The surface this binder covers is a mostly helical patch, rich in leucine and alanine, on an ArsR family transcriptional regulator from Pseudomonadota.

Target sequence: MDLTSSAKAAAALLRALANDRRLMILCELSAGEKTVGALEVAVGLRQSALSQHLAKLRREGLVSTRREAQHIYYQLSSAAALQVIETLAGLYCAPLQAGERQSGTGSPEETGRRGNDRNRKDRK

Starting minibinder, 64 residues: SGPEIGALREDYDDMRLFVKILAKLGATREELYRIARLVLSIYGITDPEIIRVFEEMVDEVMDN

All structures and effects on binding here are computed, not measured, and reflect how a model judges the interface. Each mutant is compared with the template, the best design so far.

## Mutant 1: A27I

Q: Binder loop residue A27 rests against target L91. Can the A27I mutant out-bind the template in the prediction?

A: No, it roughly ties, and the template stays. Isoleucine touches the same L91, so its extra bulk appears to add little.

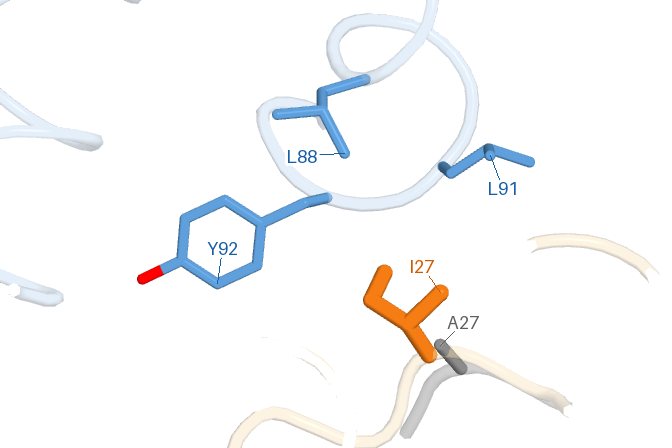
A27I, with the old side chain in gray, the new one in orange, and target L88, L91 and Y92 in blue. These views use one predicted model apiece and draw its polar contacts as dashes; some don't hold up in repeat predictions, and the text doesn't count them.

## Mutant 2: L22W

Q: L22, in the binder's first helix, contacts target L88. Is L22W predicted to make the binder stickier?

A: No, about equally sticky, so leucine stays. Tryptophan keeps target L88 and also reaches L23 and Y92. There seems to be room for a large ring, but wider contact does not guarantee a better design.

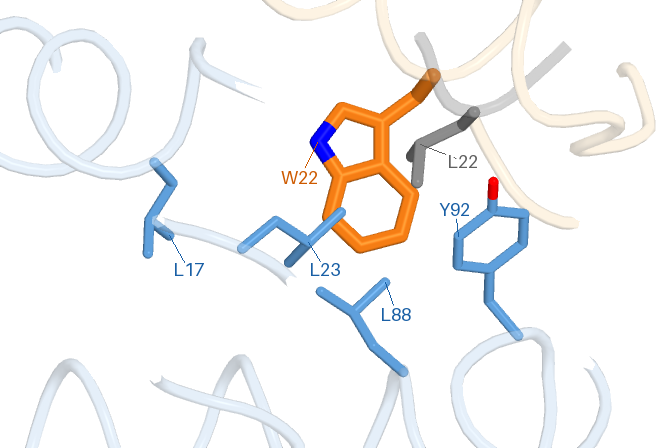
L22W beside target L17, L23, L88 and Y92.

## Mutant 3: I21V

Q: Consider I21V, which shortens a first-helix side chain lying against target loop residue A18. Does it raise, lower or preserve predicted binding?

A: Raises it, and this mutant becomes the template. Valine keeps A18 and adds target D20, which binder L25 now touches too. The smaller side chain may let the helix settle closer to the target.

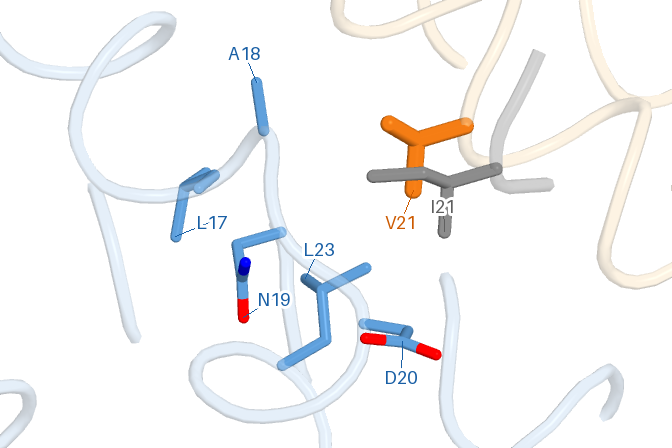
I21V with target A18, N19 and D20.

## Mutant 4: I35H

Q: I35, in the binder's second helix, sits against target T87 and L88. Is I35H predicted to be an improvement on the template?

A: No, a large step backward. The model cannot place this mutant reliably on the target. A flat, polar histidine probably makes a poor substitute for a branched hydrocarbon on this largely nonpolar surface.

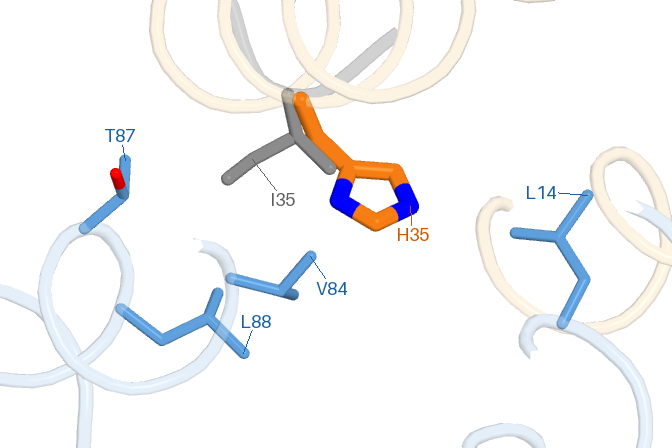
I35H laid onto the template's pose, with target V84, T87 and L88.

## Mutant 5: Y43R

Q: Second-helix Y43 contacts target S6, A9, A10 and L13, with a backbone hydrogen bond to S6. Should I expect Y43R to leave binding intact, or alter it?

A: Expect it to be much worse. No dependable bound arrangement emerges. Arginine likely gives up the ring's packing while bringing a charge among nonpolar side chains.

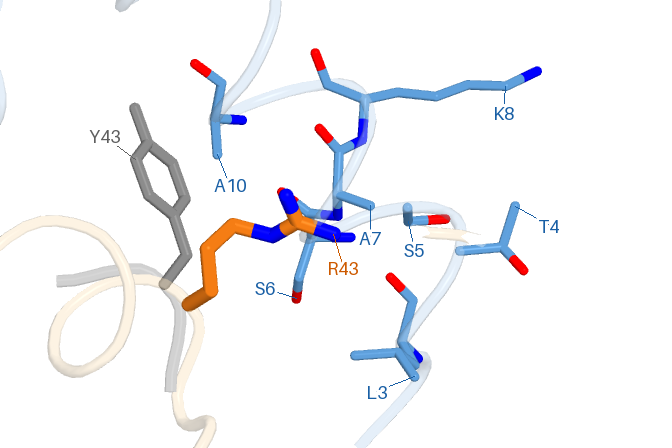
Y43R overlaid on the template's pose, near target L3, S6, A7 and A10.

## Mutant 6: V21E

Q: Binder V21 touches target A18 and D20. Is predicted binding worse or better with V21E?

A: Worse, so valine stays. The mutant's position on the target is uncertain, but glutamate would plausibly be repelled by D20 and suit the methyl group of A18 less well.

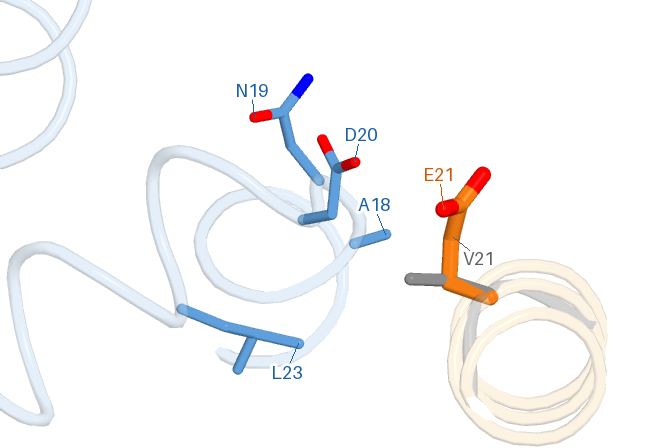
V21E laid onto the template's pose, beside target A18, N19 and D20.

## Mutant 7: D14L

Q: First-helix D14 contacts target A11, L14 and R15, forming a salt bridge with that arginine. Can the D14L mutant be expected to out-bind the template?

A: No, it falls far short. The model finds no convincing placement for it. Leucine cannot pair with a positive charge, which suggests that an acidic side chain matters near R15.

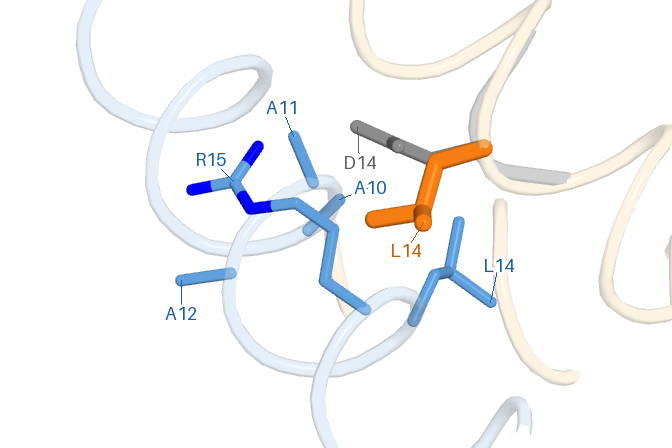
D14L superimposed on the template's pose, with target A11, L14 and R15.

## Mutant 8: E31W

Q: E31, in the binder's second helix, leans on target L91. Does E31W make the modelled binder stickier?

A: No, far less sticky. With no trustworthy complex to inspect, the cause is unclear. Tryptophan may crowd this spot, or the binder may benefit from glutamate's charge.

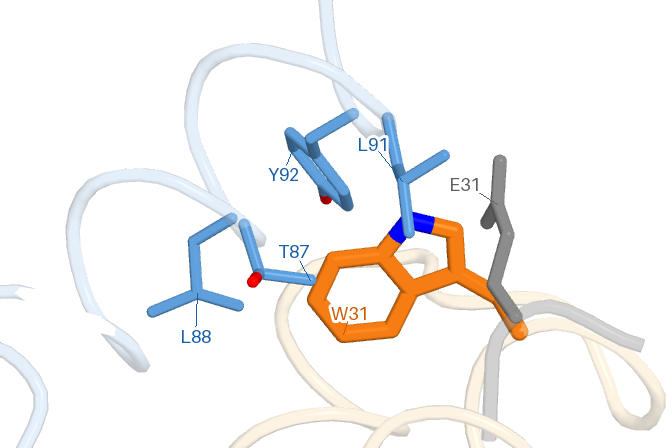
E31W with target T87, L88, L91 and Y92.

## Mutant 9: L17D

Q: Consider L17D, which replaces a first-helix leucine packed against target A18. Does it raise, lower or preserve computed binding?

A: Raises it greatly, and L17D joins I21V in the template. Aspartate only grazes A18, so the contacts do not explain the gain. Perhaps this position is exposed enough to prefer a small, charged side chain to a greasy one.

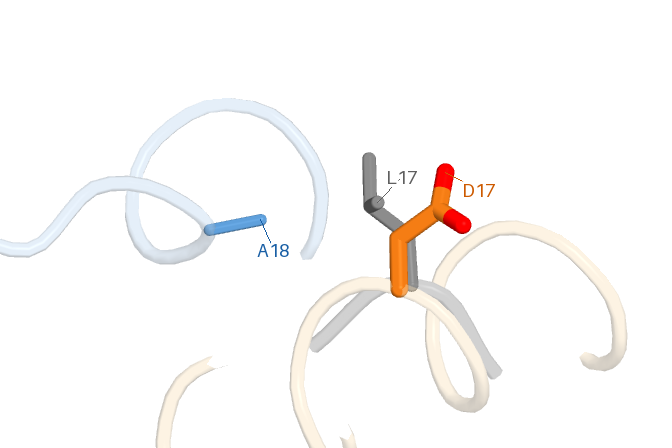
L17D beside target A18.

## Mutant 10: I35L

Q: Binder I35 contacts target T87 and L88. Is I35L, a swap between isomers, predicted to improve on the template?

A: No, it is a big step backward, and the model cannot settle on how it docks. Leucine matches isoleucine in size and greasiness but branches farther from the backbone. Together with I35H, this suggests that the site is sensitive to shape.

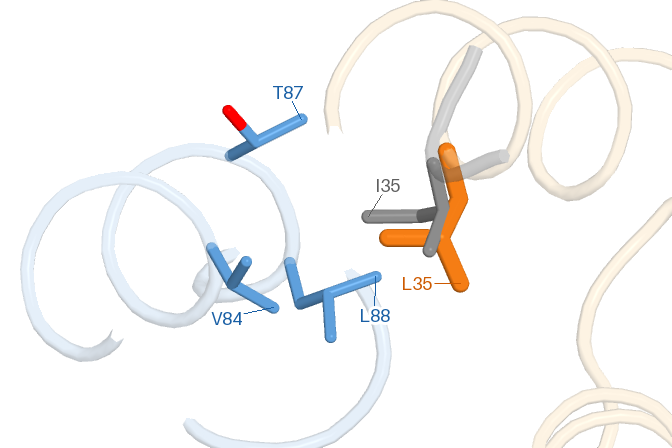
I35L with target V84, T87 and L88.

## Mutant 11: Y43F

Q: Binder Y43 lies against target S6, A9, A10 and L13. Should I expect Y43F, which removes its hydroxyl, to leave binding intact or shift it?

A: Expect a shift for the worse. Phenylalanine keeps those contacts and the backbone hydrogen bond to S6, while binder V21 picks up target D20. The contacts therefore do not account for the drop, though the hydroxyl may suit a partly water-exposed setting.

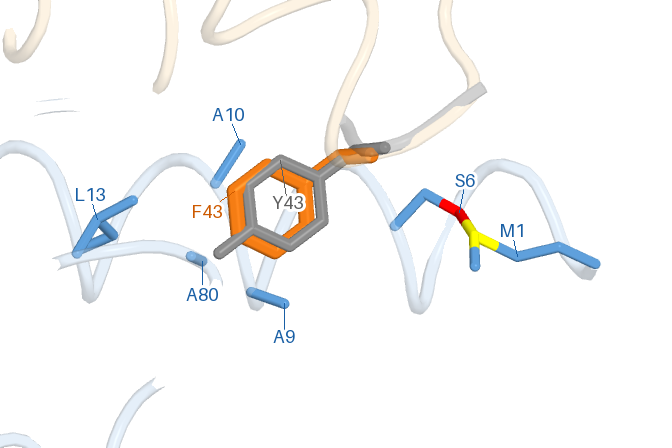
Y43F among target S6, A9, A10 and L13.

## Mutant 12: D17M

Q: Binder D17 just brushes target A18. Is modelled binding worse or better with D17M?

A: Much worse. Methionine hardly reaches A18 either, while binder L8 loses target A7 and binder L25 loses target Y92. Both leucine and methionine trail aspartate here, consistent with a preference for a short or negatively charged side chain.

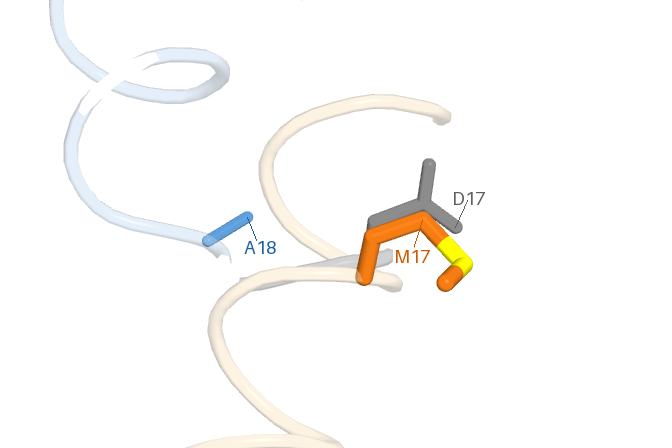
D17M next to target A18.

## Mutant 13: D14M

Q: In the current template, binder D14 rests on target L14 and R15. Can the D14M mutant out-bind the template in the model?

A: No, it falls well short. Methionine keeps both contacts, and binder V21 trades target N19 for D20. This template shows no salt bridge at D14, but the large losses with both leucine and methionine suggest that negative charge near R15 still helps.

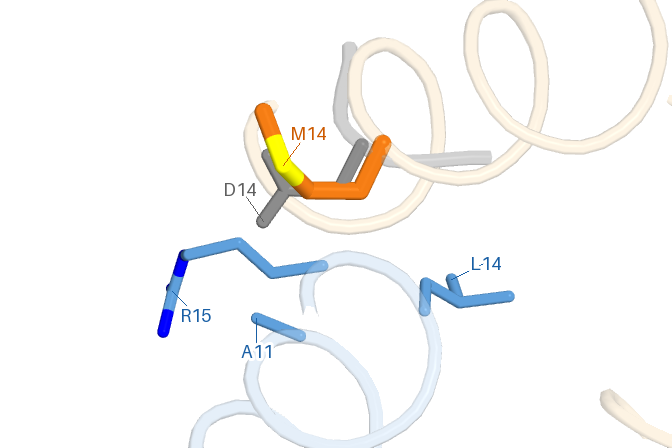
D14M with target A11, L14 and R15.

## Mutant 14: K24S

Q: K24, in the binder's first helix, makes no consistent contact with the target. Is K24S predicted to make the binder stickier?

A: No, about equally sticky, and lysine stays. Serine does not engage the target either, which probably explains why losing length and charge matters so little.

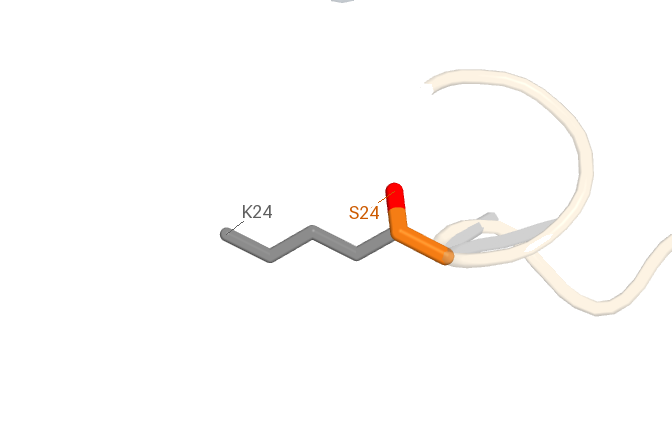
K24S, with no target residue near enough to draw.

## Mutant 15: D11L

Q: Consider D11L. First-helix D11 touches target A7 and A11 and hydrogen-bonds to the latter's backbone. Does the change raise, lower or preserve predicted binding?

A: Raises it greatly, and D11L enters the template. Leucine gives up the hydrogen bond but covers target A7, A10 and A11. Binder A7 gains target T4 and K8, binder D14 trades target L14 for A11, and binder L8 loses target A7. The alanine patch likely prefers a hydrocarbon partner to a charge that must shed water.

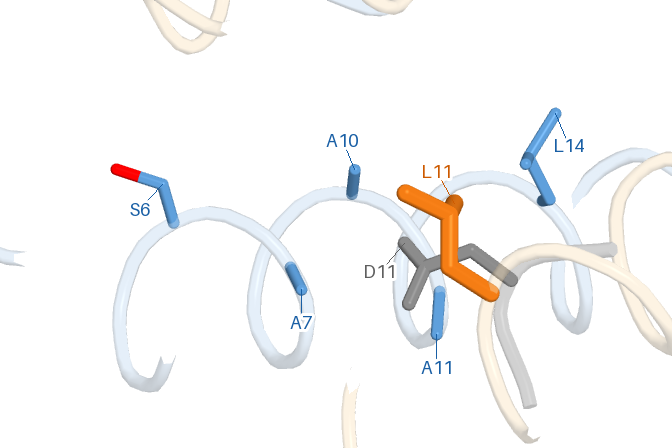
D11L beside target A7, A10, A11 and L14.

## Mutant 16: G26V

Q: Binder loop residue G26 skims target L91. Is G26V predicted to be an improvement on the template?

A: No, roughly equal, so glycine stays. Valine only grazes target Y92. Binder E31 gains target L91 as binder A27 loses it, and binder F18 loses target V84. The contacts seem to reshuffle without net benefit.

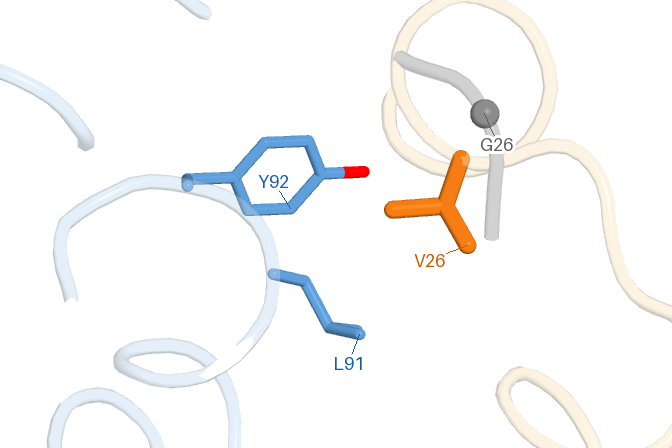
G26V near target L91 and Y92.

## What this target wants

The best design carries I21V, L17D and D11L. It is predicted to bind far better than the start, and its interface is modelled with confidence.

Final sequence: SGPEIGALRELYDDMRDFVKVLAKLGATREELYRIARLVLSIYGITDPEIIRVFEEMVDEVMDN

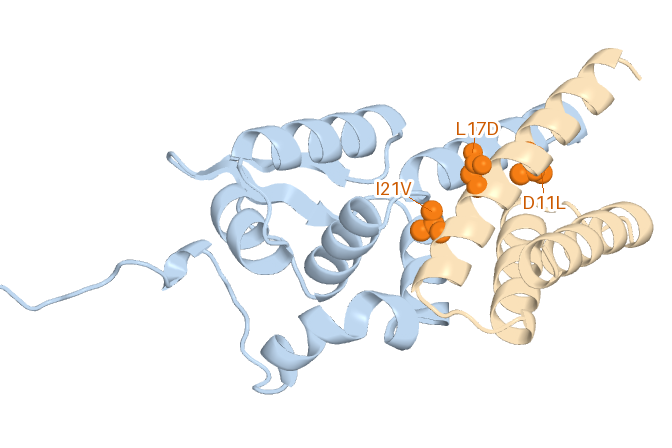
The final complex, with the target pale blue, the binder pale orange, and the side chains changed by D11L, L17D and I21V as orange spheres.

The predictions favor well-fitted, largely nonpolar side chains on the binder: leucine at 11 over the target's alanine patch, valine at 21 against target A18, isoleucine at 35 against target V84, T87 and L88, and tyrosine at 43 beside target S6, A9, A10 and L13. Binder F18 also spans much of the hydrophobic surface, though no mutant tests it.

They also favor aspartate at binder position 14, near target R15, and at 17, despite little direct contact there. Extra bulk at 22, 26 or 27 brings no clear predicted gain, nor does serine at 24. The binder choices they argue against are leucine or methionine at 14 or 17, glutamate at 21, tryptophan at 31, histidine or leucine at 35, and arginine or, less severely, phenylalanine at 43.